# Editing a nanobody against an HPr family phosphocarrier protein

The target, an HPr family phosphocarrier protein from Kallipyga, presents a site where acidic side chains lie beside aromatic rings and small helical residues. A binder has to cover the nonpolar surface without cutting the carboxylates off from water, unless it offers them polar partners in return. All structures and outcomes here come from computational modelling and scoring of the interface, not from experiment.

Target sequence: MVEKEITINNKMGLQSRAASNFVATAQHFDSDIYLEKNQVIFNGKSIMSLLSMSLSGGESVLVRCDGEDEEEALGAIEDYLNTGIHKL

Starting nanobody: DVQLQESGGGLVQAGGSLRLSCAASGSITSFYKTGWWRQAPGKEREFVARIRKAGTIKLADSVKGRFTISIDSAENTLALQMNRLKPEDTAVYYCFAIGALLYWGQGTQVTVSS

Computed backbone of the complex, before any changes:
Amino acid sequence: MVEKEITINNKMGLQSRAASNFVATAQHFDSDIYLEKNQVIFNGKSIMSLLSMSLSGGESVLVRCDGEDEEEALGAIEDYLNTGIHKL
Amino acid sequence: DVQLQESGGGLVQAGGSLRLSCAASGSITSFYKTGWWRQAPGKEREFVARIRKAGTIKLADSVKGRFTISIDSAENTLALQMNRLKPEDTAVYYCFAIGALLYWGQGTQVTVSS
């Protein structure tokens, strides 16, 4: 299992198109992917779970990846949240 | 940004072979995963094969023993060697890569006649 705390820099946060593209990326990894905000755990492969998290710009989230490809999964999610999300 | 372009599709008789290539505008070895999906008419897109950045390969059960996936770092391409093709392999084949986003190519048609 690998984990990292990541701050969301886009102003609209992780909602709508940003959330659906997050899930599309996450679903290509075999690892379990979770996000934790305020001690609540959300499923990174479930669009409904992510939308319920209500993650706004400037907030931080703990990302956990657990599985065979956990390091690639965490790397891709970090790149998405830092870079890819701004290209949408 | 990142662009993927497939080539090598075409018409082939059952039992034949084709080699698909995917050229990337970025370094092919820098992606977290690269691979192939396919879509037959009237069906959902179906996983075919992928390579992880760590080098581990996964193939769909329906193509194991017949298809081989590889990266040519010198040519900066991803390849899919397809042997002993069957009519049920007829589909549009899409290259994908995962970097900062999930990227897709435009697809190349493979038609296998009986």

Residues are numbered sequentially along each chain, without an antibody numbering scheme.

Trial 1. The edit Y32K, in CDR1, brings a large predicted loss against the starting design. The binder's Tyr32 lies against target Phe29, Glu72, Gly75, Ala76 and Asp79, and hydrogen bonds to Asp79 and the Gly75 backbone. The lysine variant cannot be placed reliably, but a flexible cation seems a poor substitute for the ring, even near acids.

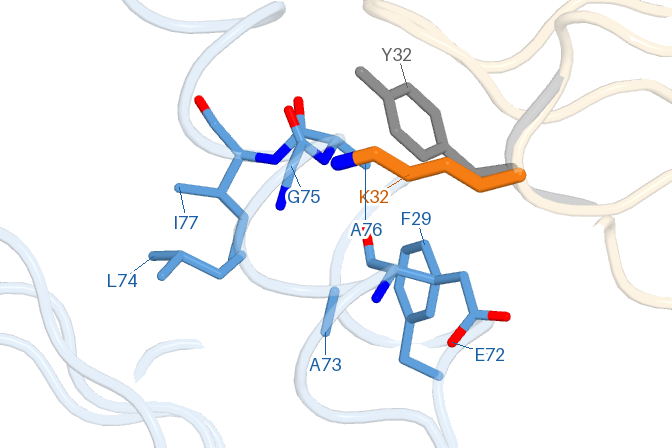
Y32K is overlaid on the earlier pose, with the old side chain gray, the new one orange and target residues, including Phe29, Glu72, Gly75 and Ala76, blue. In every panel, a dashed line is a polar contact in that particular model; some don't hold up in repeat predictions, and the text doesn't count them.

Trial 2. L101I, in CDR3, is inferior by the score. The original leucine rests on target Tyr80 and Gly84, whereas the variant's binding position is uncertain. Isoleucine is just as nonpolar but branches nearer the backbone, so shape probably matters here.

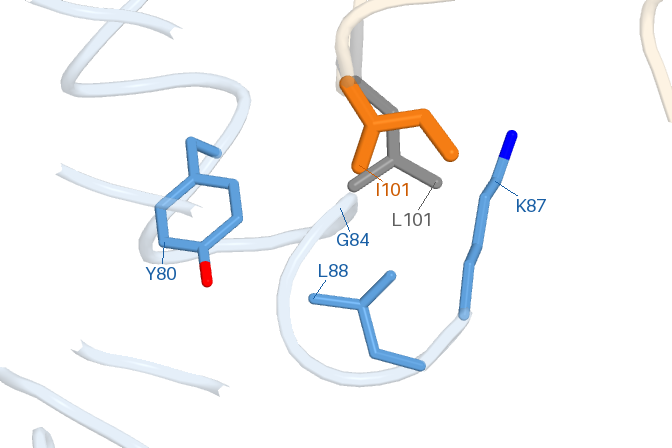
L101I is shown with target Tyr80, Gly84, Lys87 and Leu88.

Trial 3. Enlarging a CDR3 ring with F96W gives a predicted loss. The binder's Phe96 touches target His28. An indole may be too bulky for that space, though no dependable model of the variant is available to show it.

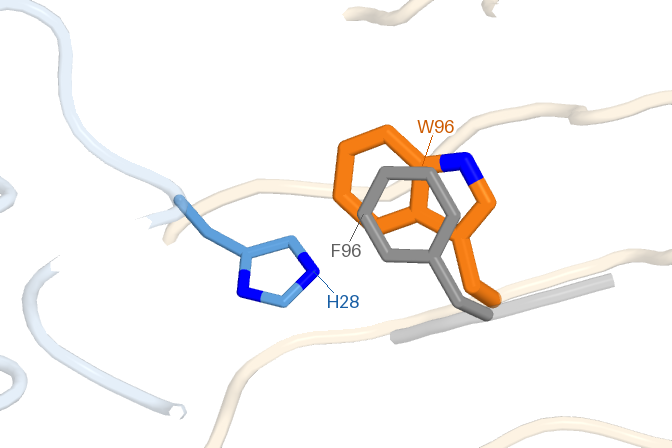
F96W is shown beside target His28.

Trial 4. I57T, in CDR2, leaves the score about level. Neither isoleucine nor threonine keeps in contact with the target, which likely explains the indifference. The starting nanobody remains the best design so far.

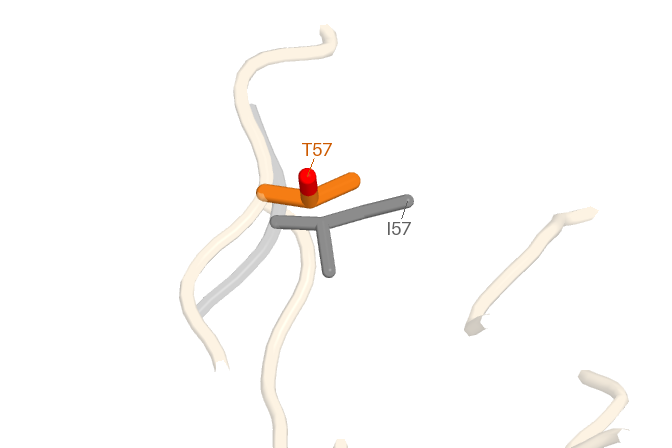
I57T is shown with no target residue near enough to draw.

Trial 5. K33R, in CDR1, yields a predicted gain and is carried forward. Like lysine, arginine hydrogen bonds to the backbone of target His28, touches Phe29 and forms a salt bridge with Asp69. Its broad guanidinium also pairs with target Glu72, and its packing shifts there from Asp69. This apparently outweighs the loss of links from binder Arg50 to target Asp30, binder Arg52 to the target Glu68 backbone, and binder Ala54 to target Glu72.

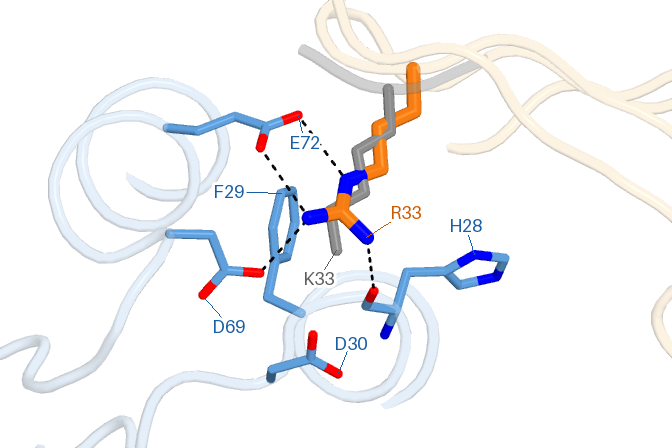
K33R is shown with target His28, Phe29, Asp30, Asp69 and Glu72.

Trial 6. With R52Y, in CDR2, the score is inferior to that of the best design so far. Arginine's salt bridges to target Glu68 and Glu72 give way to a tyrosine that touches and hydrogen bonds to Asp69. Binder Arg33 also loses its bridge to Glu72, although binder Arg50 regains target Asp30. A bulky neutral ring may disturb this charged network.

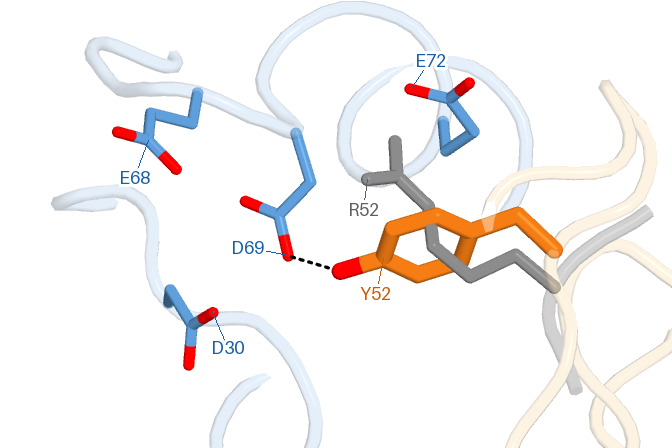
R52Y is shown with target Asp30, Glu68, Asp69 and Glu72.

Trial 7. R52T puts a smaller residue at the same position, with no appreciable predicted change, and is not kept. Threonine only grazes target Glu72. Since the arginine's salt bridges vanish at little cost, they may barely repay the price of desolvating and immobilizing a long side chain.

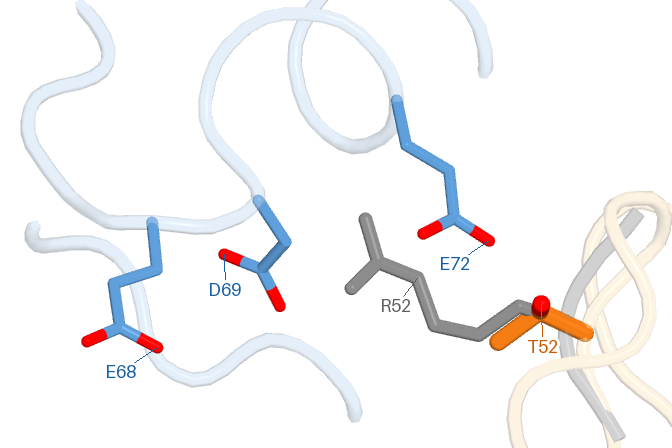
R52T is shown with target Glu68, Asp69 and Glu72.

Trial 8. Combining T29D, in CDR1, with R52T also scores about even, and the pair is set aside. Binder position 29 has no lasting target contact with either side chain, and Thr52 again just brushes target Glu72. Comparison with trial 7 suggests that T29D does little.

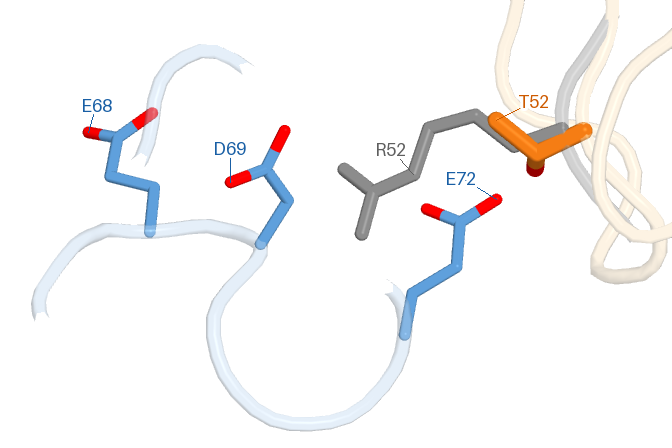
R52T is shown near target Glu68, Asp69 and Glu72.

Trial 9. T29D together with R33L is superior by the score, and both edits enter the best design so far. Binder Asp29 still makes no steady contact, while Leu33 gives up arginine's salt bridges and hydrogen bond and lies against target His28 and Phe29. Elsewhere, binder Tyr32 gains packing with target Phe29, framework Trp37 hydrogen bonds to target His28, and binder Arg50 pairs with target Asp30. Leucine's fit against the rings is the likelier cause, given trial 8, but R33L is not tested alone.

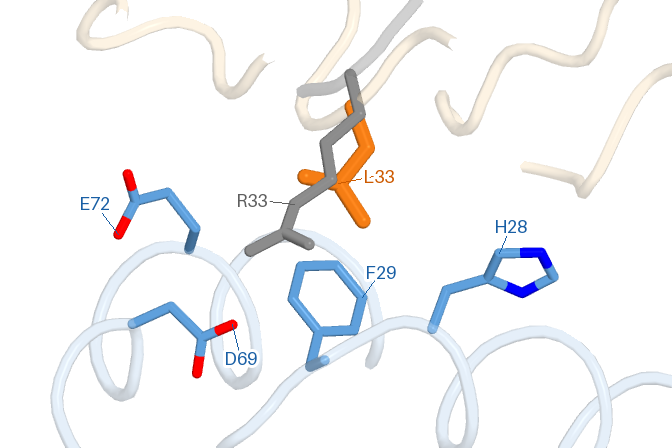
R33L is shown with target His28, Phe29, Asp69 and Glu72.

Trial 10. Pairing Y32D with L101N produces a large predicted loss. Before the edits, binder Tyr32 bonds to target Asp79, and Leu101 contacts target Tyr80, Gly84, Lys87 and Leu88. Afterwards no reliable arrangement emerges. Charge repulsion and lost nonpolar packing are both plausible, and their shares cannot be separated.

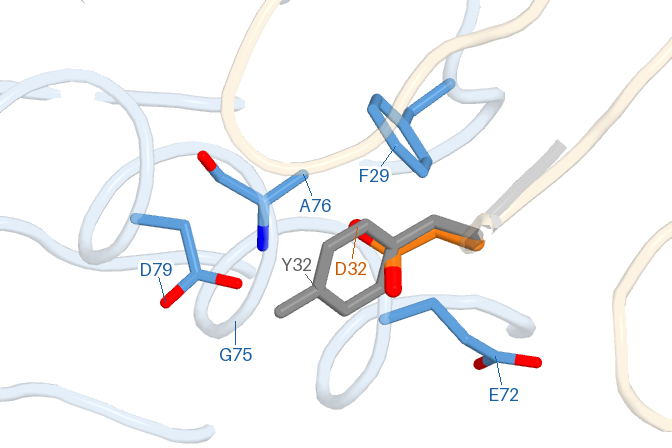
Y32D is overlaid on the earlier pose with target Phe29, Glu72, Gly75, Ala76 and Asp79.

Trial 11. L101S alone is far inferior by the score. The variant's contacts cannot be assigned with confidence, but serine is probably too short and polar to cover the patch around target Tyr80 and Gly84 as leucine does.

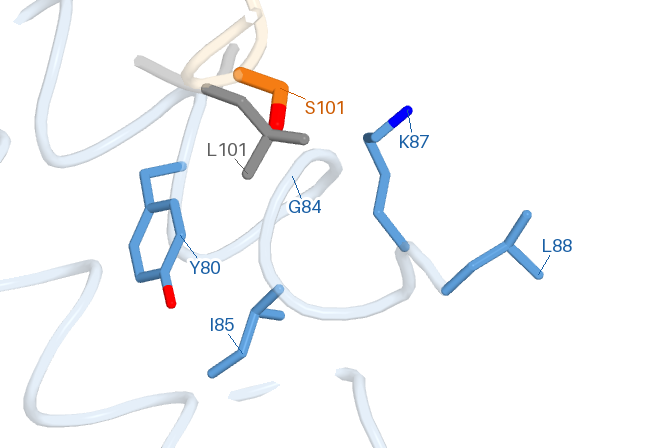
L101S is shown with target Tyr80, Gly84, Ile85, Lys87 and Leu88.

Trial 12. Y32K, now made in the design carrying Leu33, again causes a large predicted loss. Tyrosine's packing and hydrogen bonds around target Gly75 and Asp79 give way to an uncertain complex. The preference for tyrosine thus survives a change in its neighbor.

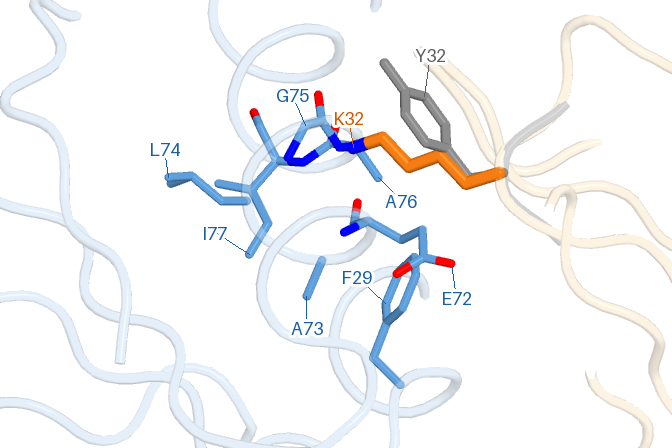
Y32K is overlaid on the earlier pose near target Phe29, Glu72, Gly75 and Ala76.

Trial 13. K58L in CDR2 and F96Y in CDR3 together give a predicted loss. Leucine removes the salt bridge from binder Lys58 to target Asp30. Binder Tyr96 still touches target His28, but the hydrogen bond from binder Trp37 to that histidine disappears, and binder Arg52 trades target Glu72 for Asp30 and Asp69. Either edit, or both, could be responsible.

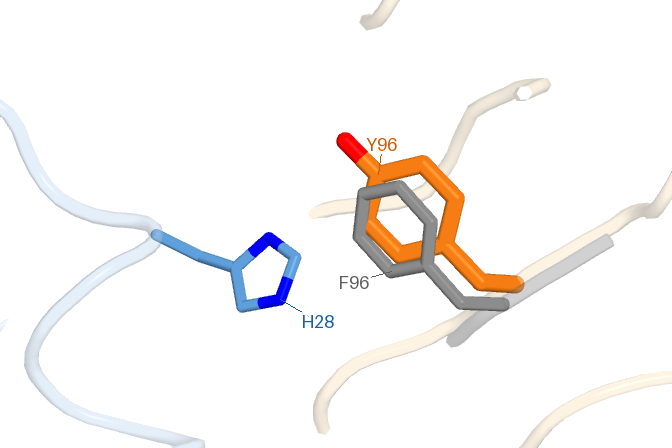
F96Y is shown beside target His28.

Trial 14. The score hardly moves with L102V, in CDR3, so leucine stays. Valine keeps the contact with target His28 and touches Thr25 in place of Ala24. Other contacts shift both ways: binder Ala54 gains a backbone hydrogen bond to target Glu72, while binder Trp37 loses its bond to His28. A smaller aliphatic residue seems tolerable here.

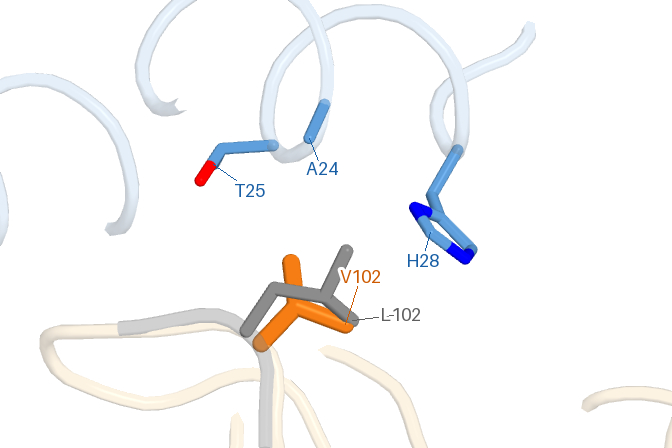
L102V is shown with target Ala24, Thr25 and His28.

Trial 15. Y32R comes out as a predicted loss. Arginine still lies over target Gly75 and Ala76 and forms a salt bridge with Asp79, but it lacks tyrosine's bond to the Gly75 backbone and its packing against Phe29 and Glu72. Complementary charge apparently cannot make up for that fit.

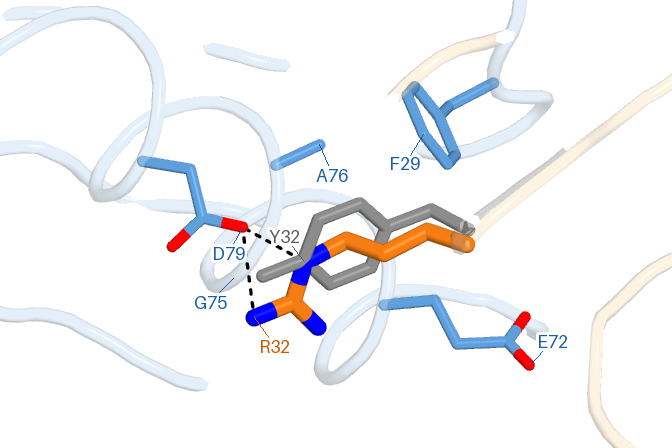
Y32R is shown with target Phe29, Glu72, Gly75, Ala76 and Asp79.

Trial 16. Y32H, which substitutes a smaller ring, is inferior by the score. Histidine retains contact with target Gly75 and Ala76 and a hydrogen bond to Asp79, yet it misses Phe29, Glu72 and the Gly75 backbone bond. This suggests that tyrosine's reach matters, and aromatic character alone is insufficient.

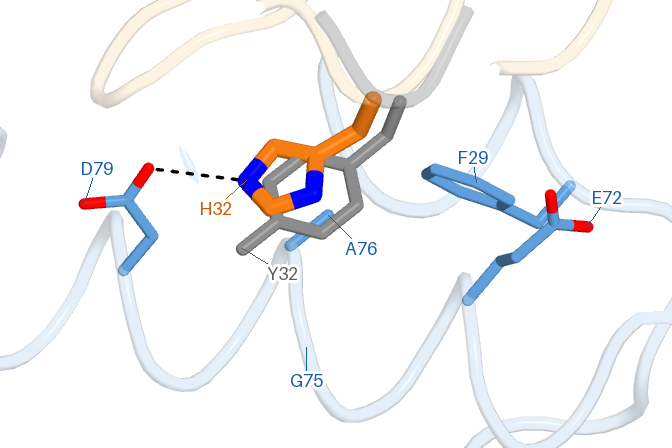
Y32H is shown with target Phe29, Glu72, Gly75, Ala76 and Asp79.

Trial 17. Y32N with L102R leads to a large predicted loss. The edits remove the tyrosine ring and put a long cation where leucine meets target Ala24 and His28. Without a trustworthy model or either edit on its own, the cause remains unassigned.

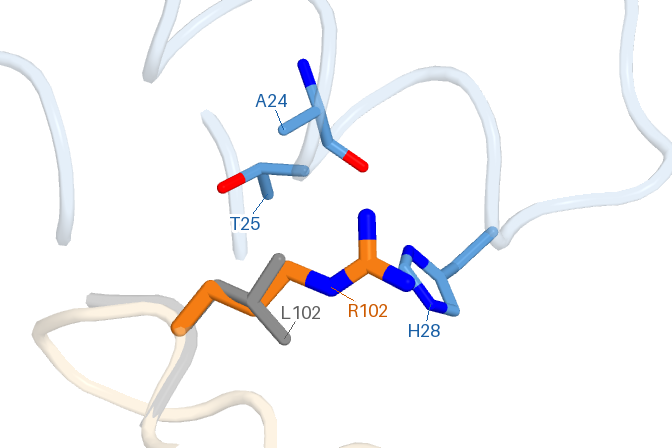
L102R is overlaid on the earlier pose with target Ala24, Thr25 and His28.

Trial 18. R52T, now made alongside Asp29 and Leu33, delivers a large predicted gain and is kept. Arginine had bonded to the target Glu68 backbone, touched Asp69 and paired with Glu72. Threonine sits against Glu72 and hydrogen bonds to it. The binder's Ala54 backbone also bonds to Glu72, binder Arg50 adds a bridge to target Asp69, and binder Lys58 settles against target Asp30, while binder Tyr32, Ala100 and Leu101 shed some packing. This variant differs from that of trial 8 only at position 33, so replacing Arg33 plausibly frees Glu72 and Asp69 for CDR2.

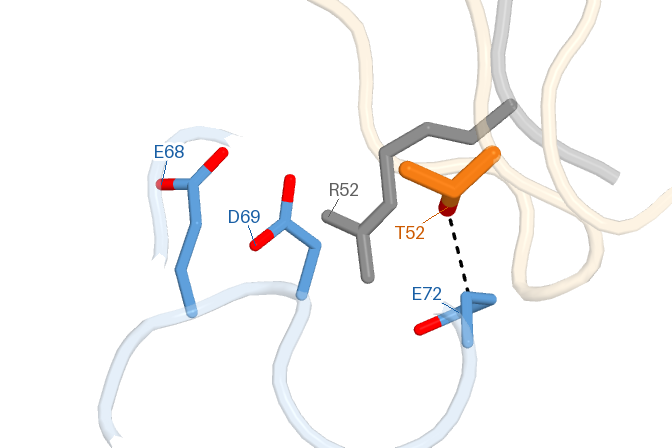
R52T is shown beside target Glu68, Asp69 and Glu72.

The best design overall comes from trial 18. It carries T29D, K33L and R52T relative to the start, is far superior to it by the score, and has a confidently modelled interface.

Final nanobody: DVQLQESGGGLVQAGGSLRLSCAASGSIDSFYLTGWWRQAPGKEREFVARITKAGTIKLADSVKGRFTISIDSAENTLALQMNRLKPEDTAVYYCFAIGALLYWGQGTQVTVSS

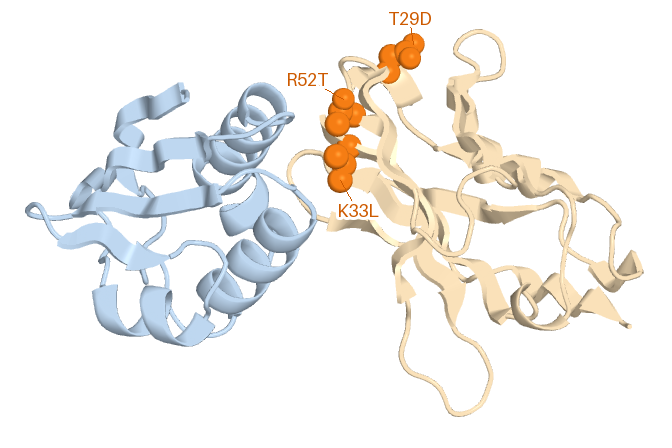
The final complex is shown with the target pale blue, the binder pale orange and side chains that differ from the start as orange spheres.

Against this target, the predictions favor tyrosine at binder position 32, covering the helix at target Gly75 and Ala76 and bonding to Asp79. They also favor leucine at binder position 101, against target Tyr80 and Gly84. Around target His28 and Phe29, the preferred design places a largely nonpolar cluster of Leu33, Trp37, Phe96, Ile98 and Leu102, with valine tolerated at 102.

At the acidic edge, the favored arrangement combines Leu33 with a short, polar Thr52. That threonine and the binder's Ala54 backbone serve target Glu72, while binder Arg50 pairs with target Asp30 and Asp69, and binder Lys58 with Asp30.

The predictions disfavor lysine, arginine or histidine at binder position 32, isoleucine or serine at 101, tryptophan at 96 and tyrosine at 52. They give no general reward for positive charge near the target's acids: each side chain has to fit both the surface and its neighbors in the binder.